The binder, a nanobody, covers a patch of strands and loops where exposed hydrophobic side chains lie beside charged ones. The patch belongs to a DUF1905 domain-containing protein from the Bacteroidota/Chlorobiota group.

Target sequence: MATPTGSHRFTAPILRQDYGMKQHYAPIPTDLANDYLAHGIRRIVVTMNGRDVRRAIQSSKDGDRFILLGIPLLREIRAGFGDMVEIIMRPDPEPDLVDLGEEFTAVLELDDEAAERFYAMTPGRQRSLALYVTSAKRTETRIARALELAEKIRTRTLYGDRKKEG

Starting nanobody: QVQLVESGGGLVQAGGTLKLSCAASGSISSFKLLAWYRQAPGKQRELVASIRRNGFTDYADSVKGRFTISKDNAENTLYLRMNSLKPEDTAVYYCKALVQGKYGWEQYWGQGTQVTVSS

In silico complex, binder last:
Amino acid sequence: MATPTGSHRFTAPILRQDYGMKQHYAPIPTDLANDYLAHGIRRIVVTMNGRDVRRAIQSSKDGDRFILLGIPLLREIRAGFGDMVEIIMRPDPEPDLVDLGEEFTAVLELDDEAAERFYAMTPGRQRSLALYVTSAKRTETRIARALELAEKIRTRTLYGDRKKEG
Amino acid sequence: QVQLVESGGGLVQAGGTLKLSCAASGSISSFKLLAWYRQAPGKQRELVASIRRNGFTDYADSVKGRFTISKDNAENTLYLRMNSLKPEDTAVYYCKALVQGKYGWEQYWGQGTQVTVSS
């Protein structure tokens, strides 16, 4: 089976998950997603209404494959629950890239111990922590969150640190 | 190829009840999603309710608590029971199926059935 190398286009409904915060998602055709996963490709670039975003192929307990769609993305593409959206997907050429934003990047450049521990984390956890920083609207809030995270990383006091080993 | 045929639409007084049916030509137990959409005059088509293969149902906020989607896999039929109908529920109601196809998702629509709710 050939390695996925090009873009794949399909149209999907925007649905909501049946648990938790009921996040929005778009289902990926199962054969397409399974071809990606069989080649070790979990991270993808997705284009919707001219907007490129990076996502991971998610899997449900029932074996369904999908991508999560955050509210900011839905607002940007002007789509919601029940709408059909055209999706163009391809393998992410930089699957380990994590966008920290300039504030978190700067804080980590000044704190070698926090940086060492942060970059030893999985890309998924790195993205979650970065999102905590970058989701704040005000620069001063982003800086404060970055400093808070750097301290907690250095002191191993993040929520969940007892279950994760750096 | 899947064909969908809606029935059960009509004229009903506000506060009334109506049950829509959608007969499918294929086995619905394998469909990824079955849904009801509606389109009121001058508006875009909107999702009303959906039911996934695993039985999970979801609803638009405007109909939650009043409408119930269900399916009968043995009869290959999708239903929408509409209670406490309001004039703003007036629309053409469409049945939709999402089916895994050879190269992606295949979408099938019924012809629609008119629901008119008088005040």

All structures and effects here are computed predictions, and real binding may differ. Numbering is sequential along each chain, without an antibody scheme, and residues are the binder's unless marked as the target's. Each mutant is built from and compared with the incumbent, the best design so far.

What does K32R/R52S do? Lys32 in CDR1 forms a salt bridge with target Asp64, while Arg52 in CDR2 pairs with target Asp18 and hydrogen-bonds to target Tyr25.

Result: Predicted binding is much stronger, and this mutant becomes the incumbent. Arg32 takes over the bond to target Tyr25 and rests against target Asp64. Ser52 makes no lasting contact, and Phe56 gains target Gln17. Shortening residue 52 may give CDR2 room to settle, though neither replacement is tested alone.

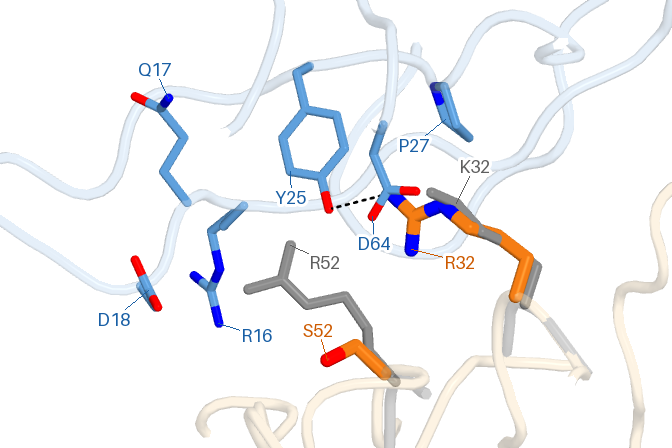
K32R/R52S near target Asp18, Tyr25 and Asp64, with old side chains gray, new ones orange and target residues blue. Each close-up shows one of several predicted models, with close polar atoms joined by dashes; the text goes by what most predictions agree on, which may be fewer bonds.

How does F56S fare, given that this CDR2 ring lies against target Gln17 and Asp18?

Result: It scores far below the incumbent and cannot be placed reliably on the target. Serine probably offers too little surface to replace the ring.

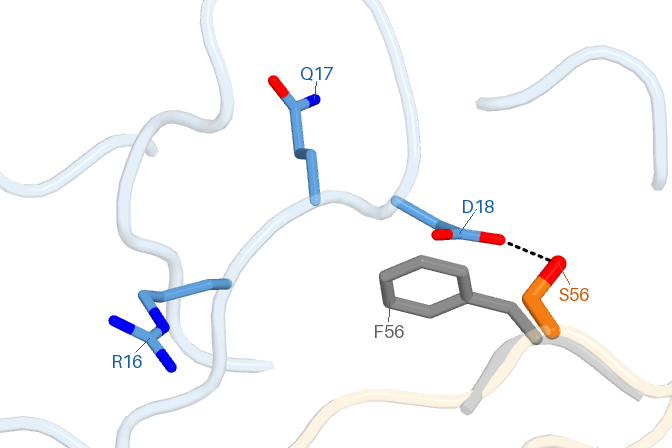
F56S beside target Arg16, Gln17 and Asp18.

What about W105F in CDR3? Trp105 covers target Phe10, Ala12, Pro27, Ile28 and Pro29, and hydrogen-bonds to the backbone of target Pro27.

Result: The replacement is predicted to be neutral and is not kept. Phe105 covers the same residues without the bond, suggesting that hydrophobic coverage matters more. Elsewhere, Arg32 gains contacts while Phe56 and Gln100 lose some.

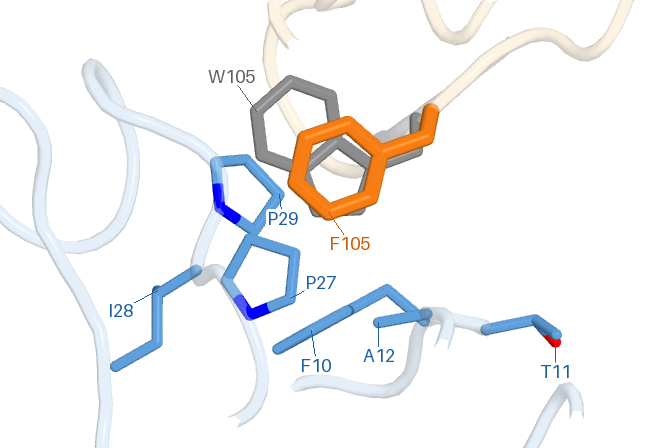
W105F among target Phe10, Ala12, Pro27 and Pro29.

What follows from R32G/S50I/Y59F/L98N? Arg32 contacts target Tyr25 and Asp64, and Leu98 in CDR3 meets target Pro13. In CDR2, Ser50 grazes target Phe81 and the Tyr59 backbone bonds to target Arg16.

Result: This is expected to be a much weaker binder, and no dependable complex emerges. Removing the arginine or putting a polar amide against proline could be responsible, but the effects cannot be separated.

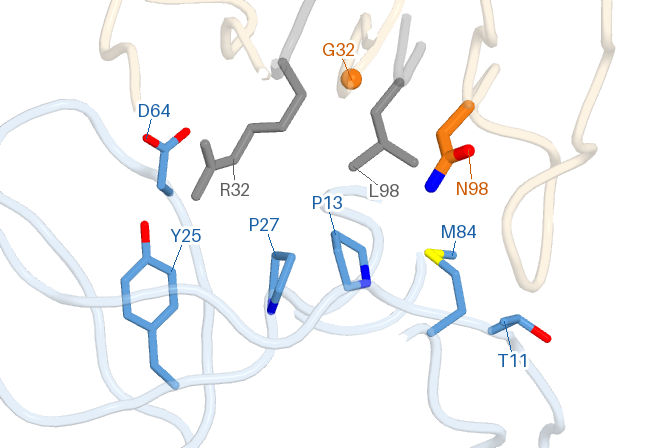
L98N and R32G with target Pro13, Tyr25, Asp64 and Met84.

How does L33A/W105H compare? Leu33 in CDR1 touches target Leu15, and Trp105 fills the hydrophobic patch around target Pro27.

Result: Predicted binding is far weaker, with the binder's position uncertain. Both replacements shrink the nonpolar surface available for burial, a plausible cause.

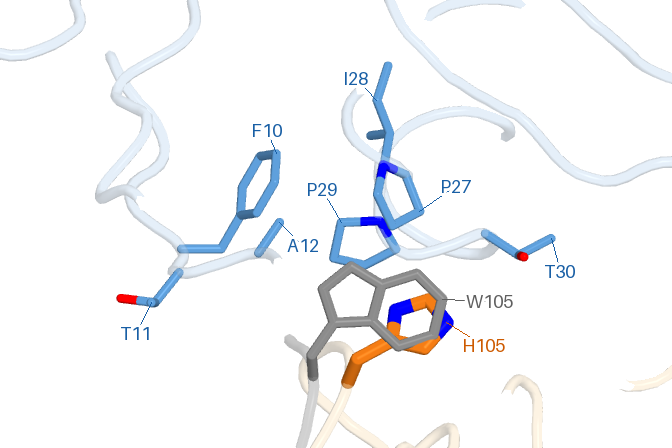
W105H, laid onto the earlier design's pose, near target Phe10, Ala12 and Pro27.

What happens with R53Y/D58N in CDR2? Arg53 pairs with target Asp64, while Asp58 pairs with target Arg16 and leans on target Phe81.

Result: The pair is predicted to be strongly deleterious, leaving no trustworthy binding arrangement. Both replacements remove a charge that complements the target, and either loss might matter.

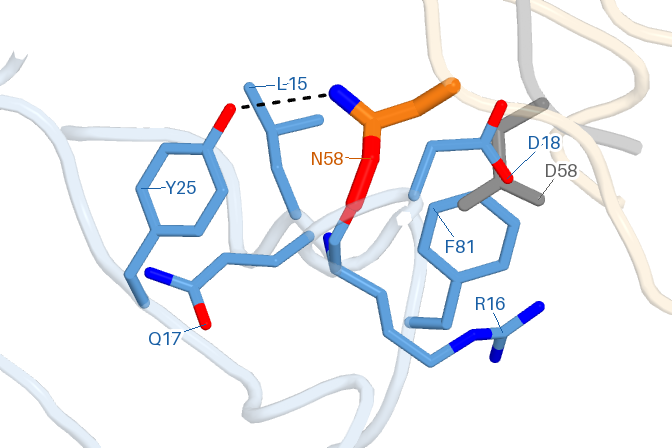
D58N near target Arg16 and Phe81.

Where does L33Y/N54K/F56Y/Y59E land? Leu33 meets target Leu15, Asn54 in CDR2 hydrogen-bonds to target Asp62, Phe56 lies on target Gln17 and Asp18, and the Tyr59 backbone bonds to target Arg16.

Result: It scores far below the incumbent. Tyr33 adds target Pro13, Lys54 touches target Asp62 without the bond, and Tyr56 retains only target Asp18. Glu59 keeps the backbone bond, and Asp61 gains a salt bridge to target Arg16. These mixed changes do not explain so large a drop.

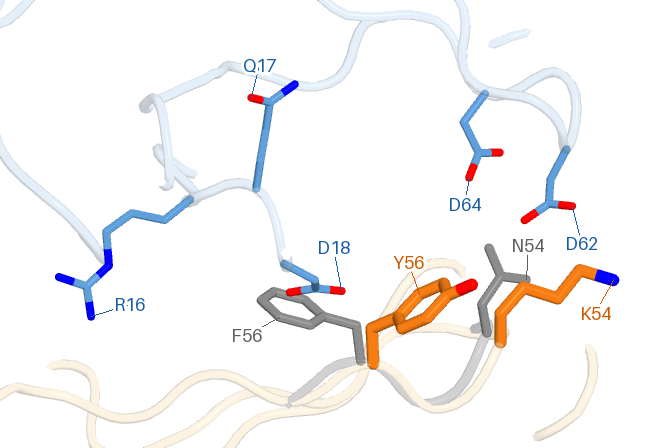
F56Y and N54K with target Gln17, Asp18 and Asp62.

What is the effect of G104S, at a CDR3 glycine that just brushes target Pro29?

Result: Predicted binding is stronger, making this the new incumbent. Ser104 only skims target Phe10 and Pro29, but neighboring Tyr103 now rests on target Asp31 and Leu32 and hydrogen-bonds to target Asp35. Serine, being less flexible than glycine, may steady the loop against this helix.

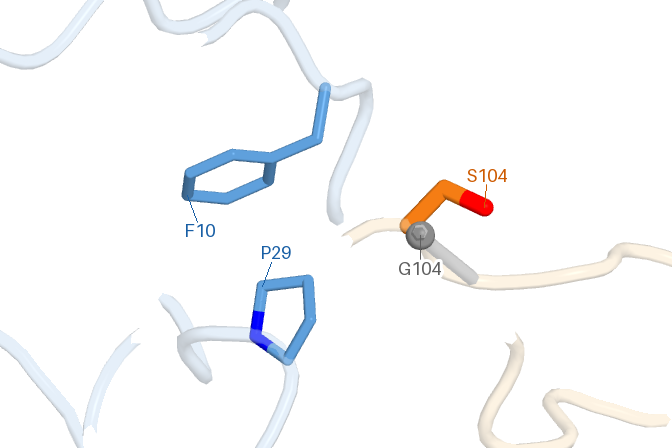
G104S beside target Phe10 and Pro29.

How does CDR3 respond to L98V/Q100M/K102S/W105F? Leu98 touches target Pro13, Gln100 meets target Pro29 and hydrogen-bonds to target Thr30, Lys102 has no stable partner, and Trp105 occupies the hydrophobic patch.

Result: The mutant is expected to be a stronger binder, and all four replacements carry forward. Ser102 makes backbone-to-backbone hydrogen bonds with target Asp31 and Leu32, Val98 adds target Met84, and Phe105 spreads to target Phe10 and Pro13. Met100 makes only glancing contacts. Leu33 and Ser52 gain packing, while Arg32 and framework Tyr37 lose hydrogen bonds. A closer fit to the helix may explain the gain, particularly since W105F alone is neutral in an earlier incumbent.

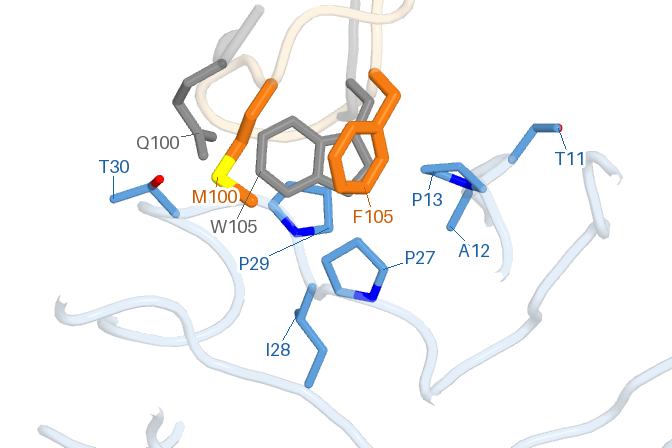
W105F and Q100M with target Pro13, Pro27, Pro29 and Thr30.

What comes of R53K/N54D/F56W/M100E? Arg53 now pairs with target Asp62 and Asp64, Asn54 contacts target Arg16 and Asp18, Phe56 lies on target Arg16 and Phe81, and Met100 sits loosely near target Thr30.

Result: It scores about level with the incumbent, which stays. Trp56 hydrogen-bonds to the backbone of target Arg16 and Gln17, Asp54 to target Tyr25, and Glu100 to target Thr30. However, Lys53 loses the salt bridges, and both new acids sit near target aspartates. Gains and penalties probably cancel.

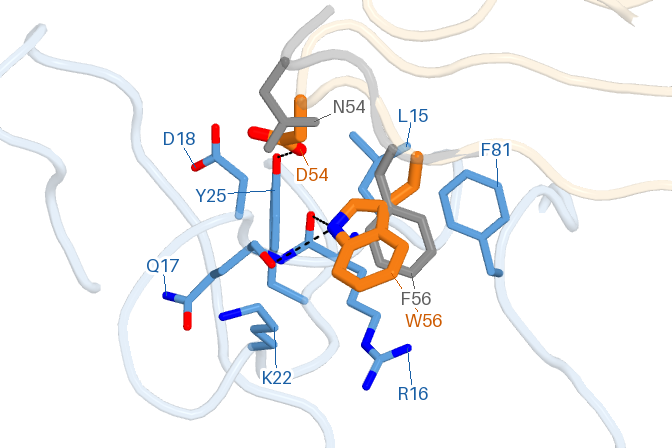
F56W and N54D among target Arg16, Asp18, Tyr25 and Phe81.

And D58E/G101R? Asp58 rests against target Phe81, and Gly101 in CDR3 shares a backbone hydrogen bond with target Thr30.

Result: Predicted binding is essentially unchanged, and neither replacement is kept. Glu58 preserves the packing, while Arg101 gives up the bond, apparently at little cost.

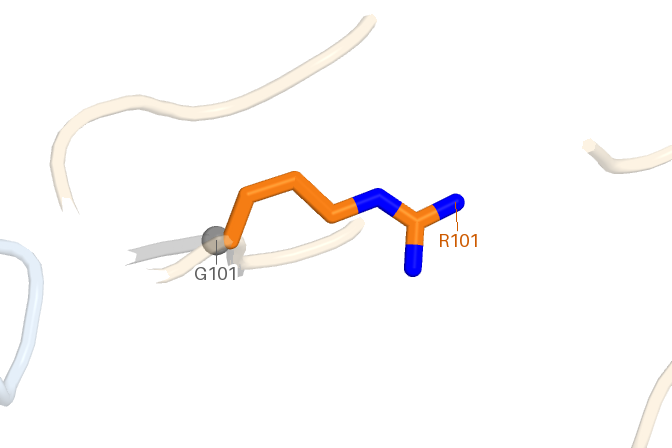
G101R, with no target residue close enough to draw.

What does S52L/N54Y/T57R/F105V bring? Ser52 touches target Phe81, which Thr57 in CDR2 only grazes. Asn54 contacts target Arg16 and Asp18, and Phe105 spans the hydrophobic patch.

Result: The combination is predicted to be highly deleterious. Val105 reaches only target Ala12 and Pro29, Tyr54 shifts to target Asp62, and Leu52 and Arg57 engage little or nothing. Leu33 and Phe56 lose contacts, although Tyr37, Leu47 and Asp58 gain some. An underfilled patch is a likely contributor, but the CDR2 replacements may share the blame.

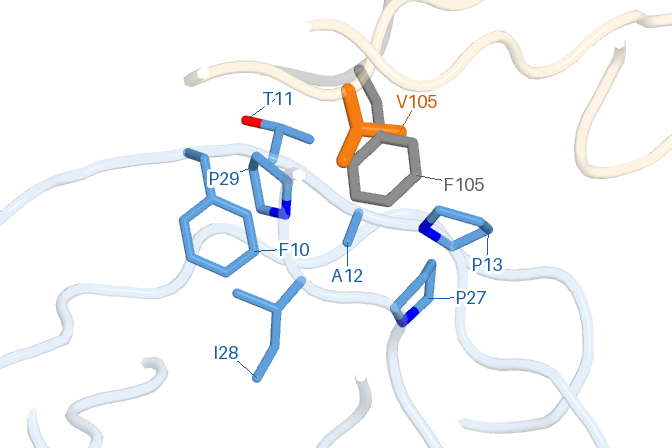
F105V among target Phe10, Ala12, Pro13, Pro27 and Pro29.

How does T57K/S102H perform, with Thr57 at the edge of target Phe81 and Ser102 bonded to target Asp31 and Leu32?

Result: It is predicted to be neutral, so the incumbent remains. Lys57 stays peripheral and His102 makes the same bonds as serine, which fits an interaction made largely through the backbone.

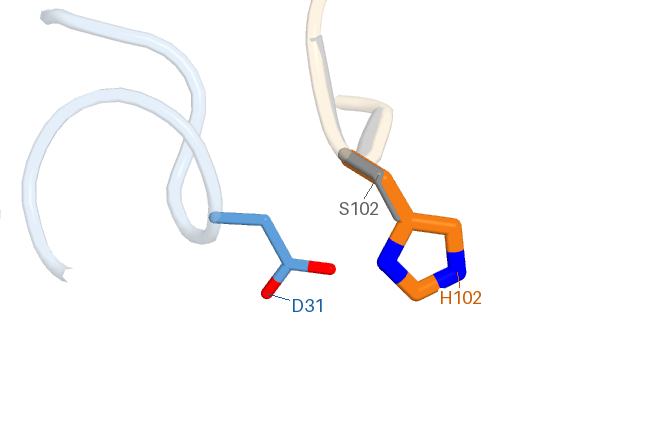
S102H beside target Asp31.

What does G101R do alone, where the glycine bonds to the backbone of target Thr30?

Result: It scores about the same as the incumbent and is set aside. Arg101 again merely skirts target Pro29 and Thr30, suggesting that this bond is dispensable.

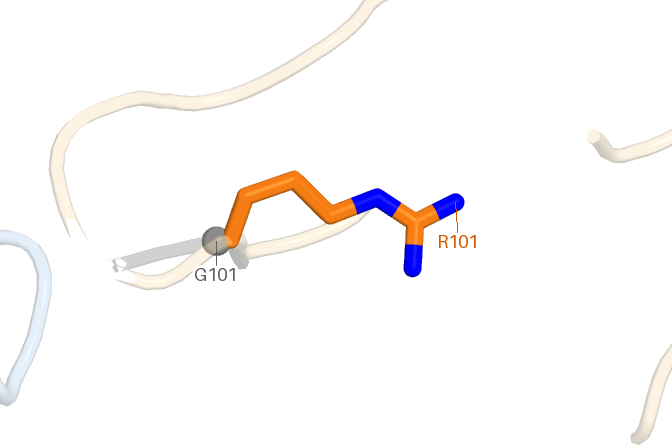
G101R, with no target residue within drawing distance.

What about S50L/S104R? Ser50 lightly touches target Phe81 and Gly82, as Ser104 does target Phe10 and Pro29.

Result: Predicted binding is similar, and the incumbent stands. Leu50 sits more firmly on target Phe81 and Gly82, and Arg32 gains target Leu15, but Leu33 and Phe105 lose contacts, perhaps offsetting this. Arg104 stays at the margin, consistent with position 104 shaping the loop.

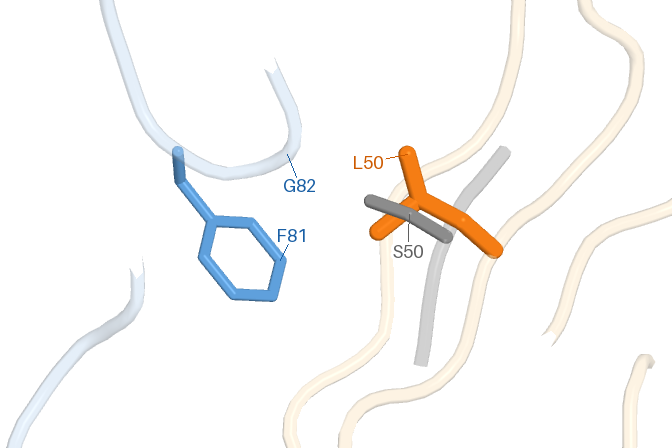
S50L beside target Phe81 and Gly82.

The best design overall carries K32R/R52S/L98V/Q100M/K102S/G104S/W105F. Its interface is modelled with confidence, and its predicted binding is far stronger than that of the starting nanobody.

Final sequence: QVQLVESGGGLVQAGGTLKLSCAASGSISSFRLLAWYRQAPGKQRELVASISRNGFTDYADSVKGRFTISKDNAENTLYLRMNSLKPEDTAVYYCKAVVMGSYSFEQYWGQGTQVTVSS

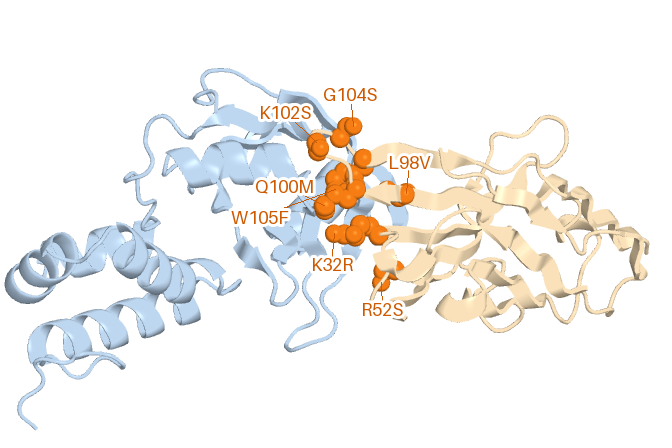
The whole final complex, with the target pale blue, the binder pale orange and side chains that differ from the start as orange spheres.

What does this target want from a binder? The predictions favor phenylalanine or tryptophan at 105, over target Phe10, Ala12 and Pro27 to Pro29, and an aromatic ring at 56, near target Arg16 and Phe81. Aliphatic side chains at 33 and 98 cover target Pro13, Leu15 and Met84. Arginines at 32 and 53 complement the acidic region around target Asp64, accompanied by a small serine at 52 and an acid at 58. Serine at 104 appears to help Tyr103 reach the target helix, which the backbone of 102 also grips.

The predictions argue against serine at 56 and, less certainly because the replacements come in groups, against valine or histidine at 105, tyrosine or lysine at 54, less hydrophobic residues at 33 and 98, and removing the charges at 32, 53 and 58.